# Reshaping a nanobody's interface with GlpE

The starting design is a nanobody modelled against the thiosulfate sulfurtransferase GlpE from Peptostreptococcaceae.

Starting nanobody: QLQLVESGGGLVQAGGSLRLSCTASGSSYWMGWFRQGPGKEREFVASINGYTGRTYYVDSVKGRFTISRDNAKNTLYLQMNSLKSEDTAVYYCAATSSAYIFSYDHWGKGTRVTVSS

Target: MLIMNVNILNSRKISEMVKNNEFKLIIDLREEELYLVGHLPEAVNIPTGEINDNLEHIRSITNEGILLYCANGNQSVTVGKVLLLDGFNNIYSLANGIKNYKYELYK

This is the structural model for those sequences.
Amino acid sequence: MLIMNVNILNSRKISEMVKNNEFKLIIDLREEELYLVGHLPEAVNIPTGEINDNLEHIRSITNEGILLYCANGNQSVTVGKVLLLDGFNNIYSLANGIKNYKYELYK
Amino acid sequence: QLQLVESGGGLVQAGGSLRLSCTASGSSYWMGWFRQGPGKEREFVASINGYTGRTYYVDSVKGRFTISRDNAKNTLYLQMNSLKSEDTAVYYCAATSSAYIFSYDHWGKGTRVTVSS
């Protein structure tokens, strides 16, 4: 078993990386309704339950440099581990989810 | 029901260019292009967000293809430059009814692109 870790980063570091365009893809794992109310800049919506059916679509965009976030940070770590096991690299998660994100959200 | 009609396919020499168009009967959250080569499964090529204009591309077309959208005309474009034989495929226009990027639930009939060596 290859052991790789999801990079769990706080709100400040994530906001800096977003501003500096350091992620190749940012995925909001919440349901569409929550995404439409407010999401991180540049985030696309792929609900957690749809991730496995879309691994090849995600890989076609990038296999690394992916930020995942959810409401409280638990699902994004779990999904991040699934991606690492499926051959993705450099996977990040927003610690404590978007509920603890202290910077500008987009609509 | 949202209807999508592709046009602009044809025969082109390798290294050449081609522009595909897709006219939509209404608006959608995401629009995109998919393609299906001979003996292959349909694959994602490019997408564009109808509100933000954010685009995504499959790696093999980055720098060669440009997706764009005219929201007033509900028309999607794919400018294809530096074409290669592996770009030979039927190209499908697709659209979503939701914000979920890969929830394409509306599809055109396709337009054939053949790249000759």

Residues are numbered sequentially along each chain, not by an antibody scheme. The nanobody's third binding loop, CDR3, lays residues 99 to 102 across a target strand, V44 to I46, and the nearby helices. From CDR1, Y29 and W30 touch target L36 and V44. Nanobody R54 forms a salt bridge with target E42, and the stretch from Y56 to K62 meets target L25, V44, S60 and I61.

All structures here are computed, as is every verdict on whether a mutation helps, harms or maintains binding; nothing is measured. Each mutant is built on and compared with the reference, the best design so far. Mutations always refer to the nanobody.

## 1. Y29L

What happens when leucine replaces this CDR1 tyrosine? Y29L comes out far behind in the prediction. The tyrosine rests against target L36, whereas the mutant cannot be placed reliably on the target. Hydrophobic character alone seems insufficient to replace the ring.

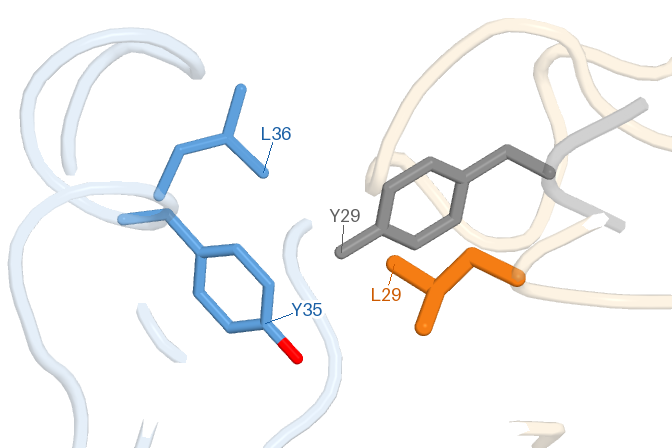
Y29L beside target Y35 and L36, with the old side chain gray, the new one orange and target residues blue. Here and below, any dashes link polar atoms that lie close in one sampled model; the text counts only contacts that most of the models share.

## 2. Y29R

How does arginine fare in the same place? Y29R is expected to reduce affinity. Again no dependable binding arrangement emerges. A flexible, charged side chain is plausibly a poorer partner for target L36 than a flat ring.

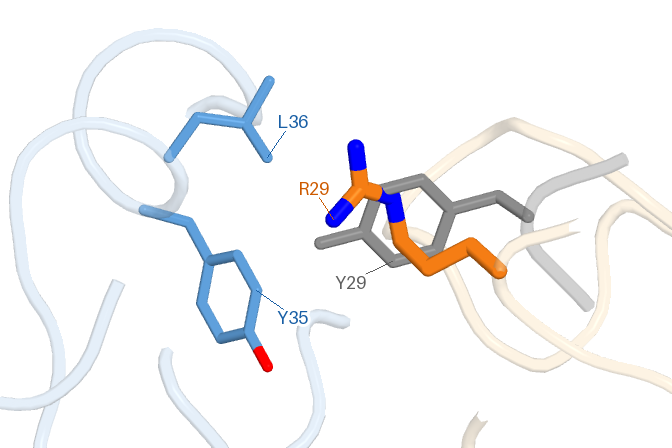
Y29R with target Y35 and L36.

## 3. A99K

What does lysine do in place of the alanine in CDR3? The predicted effect of A99K is strongly negative. Alanine nestles against target E32 and Y35, and its backbone hydrogen-bonds to E32. Lysine could in principle pair with that glutamate, but the mutant's placement is uncertain, suggesting too little room for a long side chain.

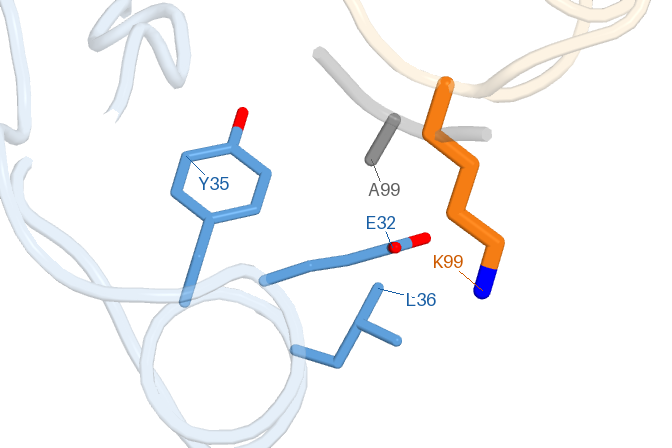
A99K with target E32, Y35 and L36.

## 4. I101Y

How does tyrosine compare with isoleucine in the middle of CDR3? I101Y is expected to reduce affinity sharply. Isoleucine contacts target V44 and I46 and makes a main-chain hydrogen bond with N45. The mutant gives no trustworthy complex, perhaps because its bulk or its hydroxyl disagrees with this nonpolar patch.

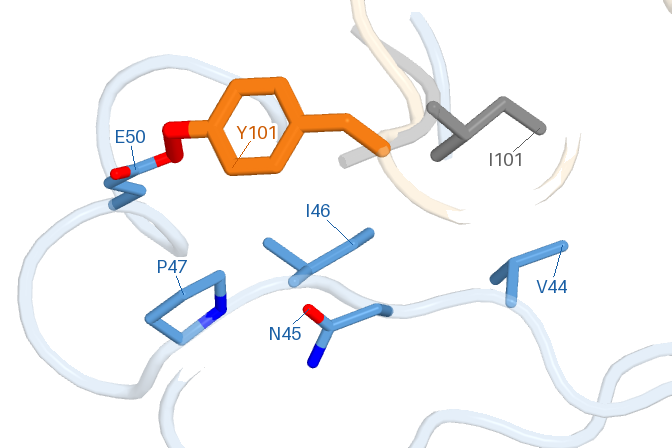
I101Y with target V44, N45, I46, P47 and E50.

## 5. G50V

Does it matter if a CDR2 glycine becomes valine? G50V comes out about level in the prediction. Neither residue keeps contact with the target. The hydrogen bond from nanobody K62 to the backbone of target I61 disappears at no evident cost. The starting design remains the reference.

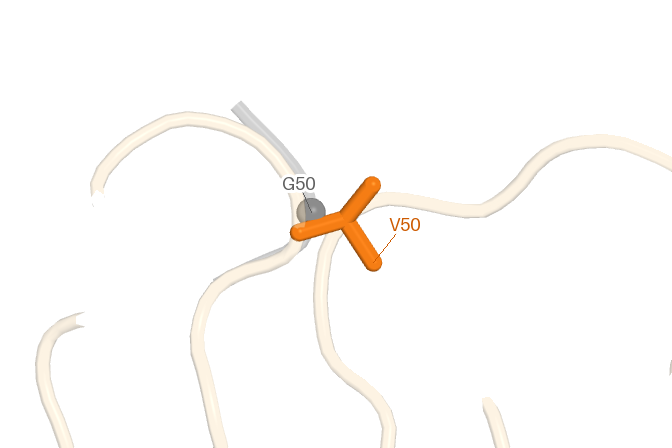
G50V, with no target residue close enough to be drawn.

## 6. Y100R

What follows from putting arginine at position 100 of CDR3? Y100R comes out far ahead in the prediction and becomes the reference. Tyrosine lies against target I46, P47 and E50, with hydrogen bonds to E50 and N54. Arginine gives up I46 and N54, keeps P47, and forms salt bridges with both E32 and E50. Placing a positive charge between these acidic target residues probably explains the gain.

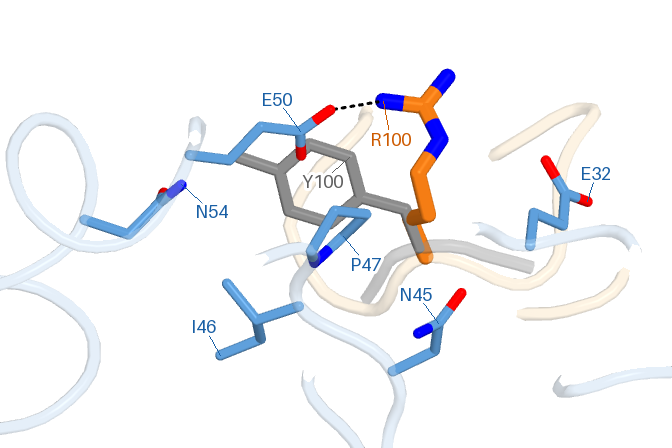
Y100R with target E32, I46, P47, E50 and N54.

## 7. I101F

With R100 in place, how does phenylalanine do at 101? I101F is expected to enhance affinity, and it joins the reference. The ring preserves isoleucine's contacts with target V44, N45 and I46 and also reaches I61, which nanobody F102 lets go. Nanobody R54 gains packing against target E42.

The longer nonpolar reach is a likely benefit. This casts suspicion on the hydroxyl in I101Y, although that mutant lacks R100, so the comparison is imperfect.

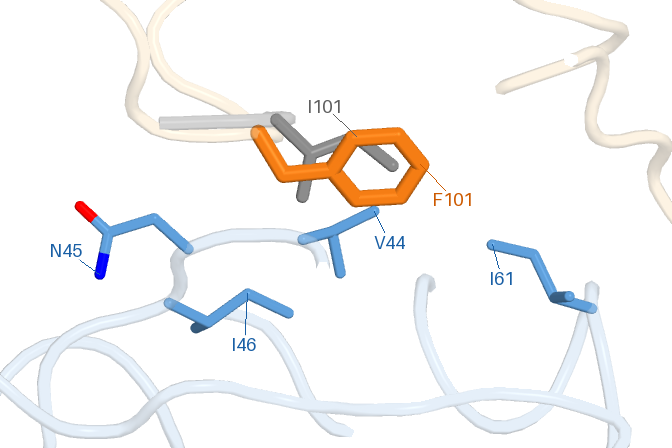
I101F with target V44, N45, I46 and I61.

## 8. G50V

What does valine at 50 do alongside the altered CDR3? Predicted binding is essentially unchanged by G50V, which is not kept. Glycine and valine both still lack a lasting target contact, consistent with a position outside the interface.

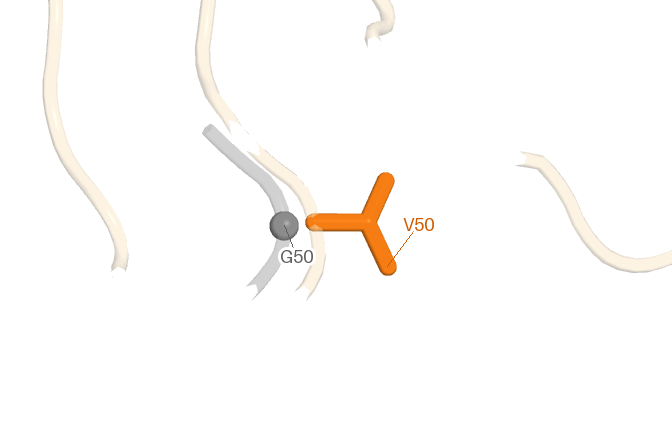
G50V, with no target residue near enough to show.

## 9. F101V

How does valine compare with the ring at 101? The predicted effect of F101V is negative. Valine holds on to target V44 and I46 and the backbone bond with N45, but loses I61. Nanobody F102 regains target I61 and nanobody F34 picks up target H57, apparently without making up for the missing ring.

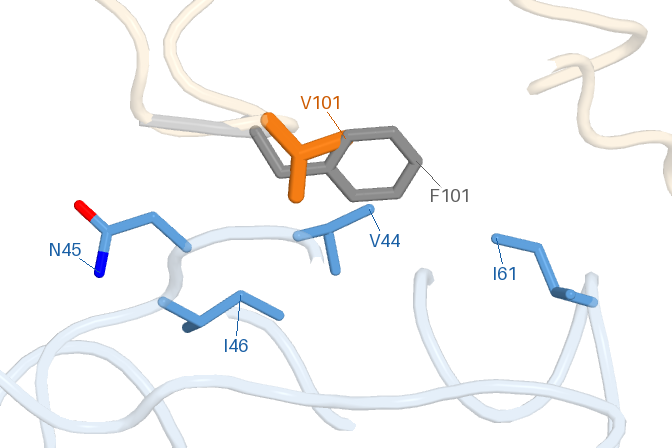
F101V with target V44, N45, I46 and I61.

## 10. F101S

What about serine there? F101S falls far behind in the prediction. Where phenylalanine spans target V44, I46 and I61, the serine mutant has no reliable docked structure. Together, the variants suggest that this site prefers a side chain both large and nonpolar.

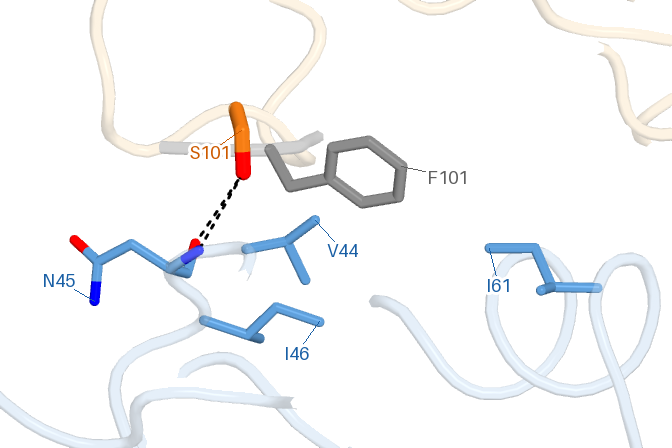
F101S with target V44, N45, I46 and I61.

## 11. F102S

What does the same swap do one residue along? F102S is expected to reduce affinity. Phenylalanine sits against target I46, N54 and H57, while serine keeps only H57, adding a hydrogen bond to it. Nanobody F101 now also touches that histidine, and nanobody Y56 loses a hydrogen bond to the backbone of target E42. The new polar contact seems not to repay the lost packing.

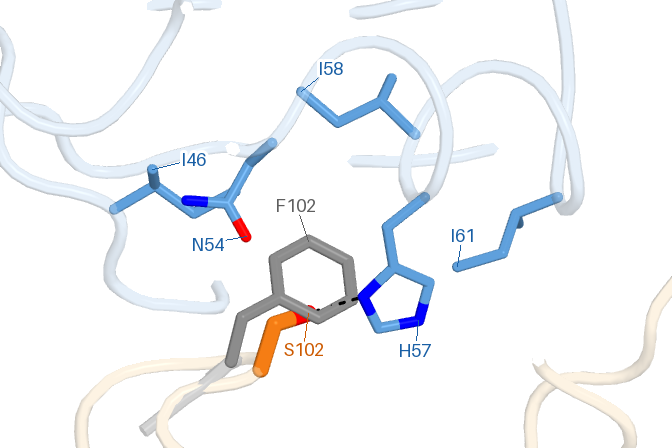
F102S with target I46, N54, H57, I58 and I61.

## 12. S28A

What is the effect of trimming a CDR1 serine to alanine? S28A is roughly neutral in the prediction, and the reference stands. Neither side chain engages the target consistently, so the hydroxyl probably contributes little.

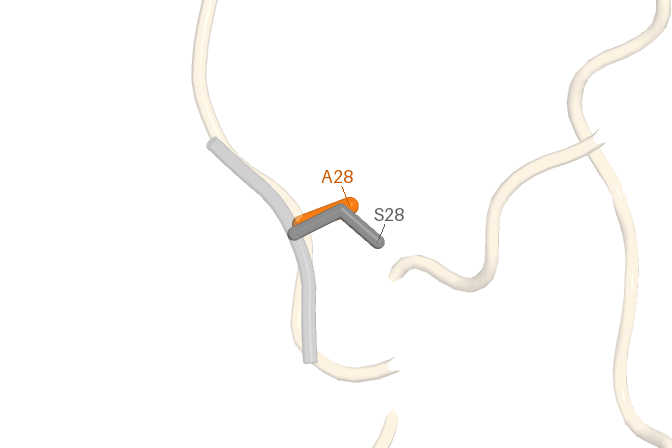
S28A, with no target residue close enough to appear.

## 13. Y29I

How does isoleucine fare at 29? Y29I comes out behind in the prediction. In the reference, tyrosine leans on target Y35 and L36, but isoleucine maintains neither contact. The bond from nanobody Y56 to the backbone of target E42 also goes. As with leucine and arginine, the likely deficit is the ring's broad surface.

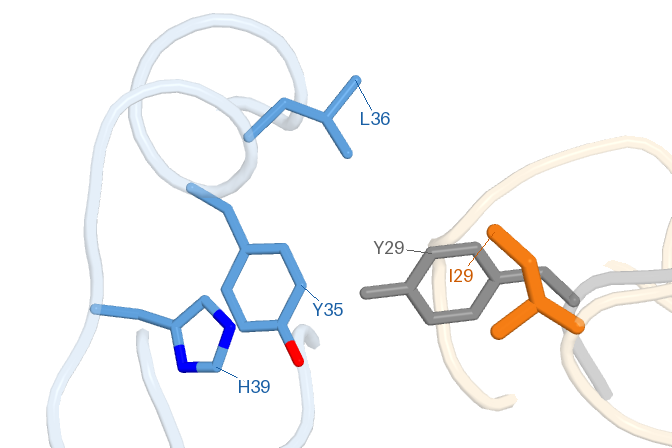
Y29I with target Y35, L36 and H39.

## 14. Y56F

What happens when the tyrosine just past CDR2 loses its hydroxyl? Y56F is expected to leave affinity about the same and is not carried forward. Phenylalanine retains target L25 and V44 but drops I61 and the hydrogen bond to the E42 backbone. Nanobody R54 takes up a bond to that backbone, possibly compensating, while nanobody K62 loses its bond to target I61.

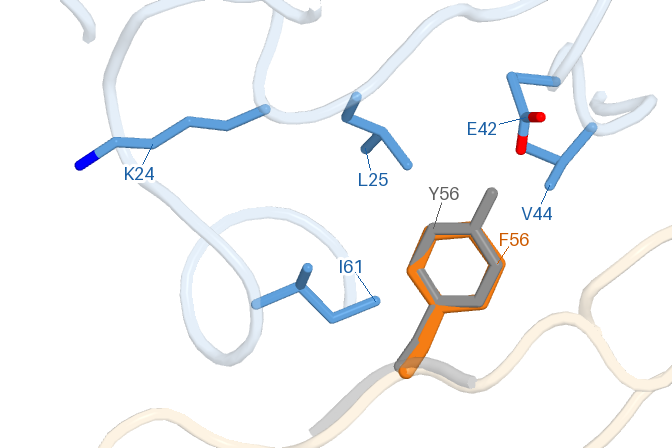
Y56F with target K24, L25, E42, V44 and I61.

## 15. F102E

How does glutamate do at 102? F102E has a strongly negative predicted effect. Glutamate still touches target N54 and H57, and hydrogen-bonds to the histidine, but the ring's contact with I46 is gone. Serine loses that contact too, and here the cost of partly burying a charge near an acidic surface may add to the damage.

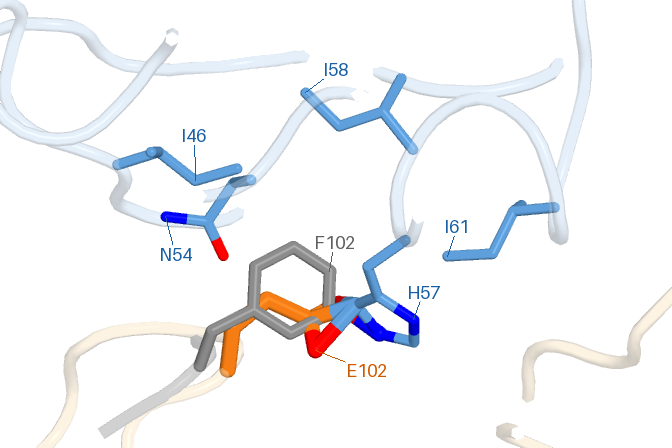
F102E with target I46, N54, H57, I58 and I61.

## 16. Y56L

What does leucine do at 56? Y56L comes out ahead in the prediction and becomes the reference. Of tyrosine's target partners, L25, E42, V44 and I61, leucine keeps only L25. As in Y56F, nanobody R54 gains a hydrogen bond to the backbone of target E42, and nanobody K62 loses its bond to target I61. Nanobody F101 also parts from target I46. These contacts do not explain the improvement.

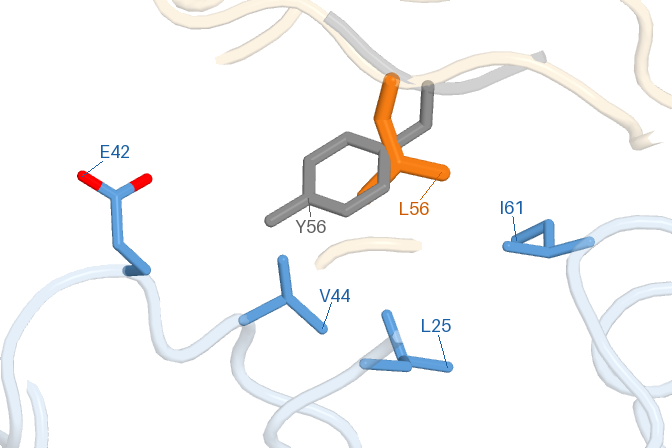
Y56L with target L25, E42, V44 and I61.

## The resulting design and what GlpE favors

The best design overall carries Y56L, Y100R and I101F, and it comes out far ahead of the start in the prediction, with a confidently modelled interface.

Final nanobody: QLQLVESGGGLVQAGGSLRLSCTASGSSYWMGWFRQGPGKEREFVASINGYTGRTLYVDSVKGRFTISRDNAKNTLYLQMNSLKSEDTAVYYCAATSSARFFSYDHWGKGTRVTVSS

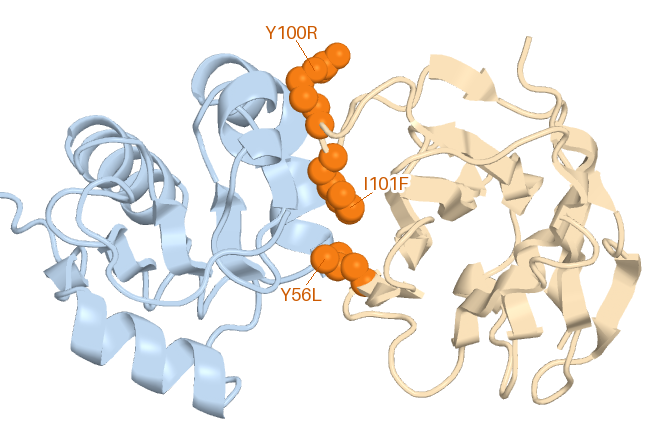
The whole final complex, with the target pale blue, the nanobody pale orange and the side chains that differ from the start as orange spheres.

The predictions favor an interface centered on CDR3. Position 99 does better as a small alanine than as lysine, whereas arginine at 100 reaches target E32 and E50, so positive charge appears useful only where it fits. Phenylalanine is favored at 101, covering target V44 and I61 while its backbone bonds to N45, and at 102, against target I46, N54, H57 and I58.

Outside that loop, the predictions favor tyrosine at 29 against target Y35 and L36, and leucine at 56 against target L25. The mutations tried at 28 and 50 make little difference. The changes to avoid, by these predictions, are removing the ring at 29, putting lysine at 99, and placing small or polar side chains at 101 or 102, especially serine or tyrosine at 101 and glutamate at 102.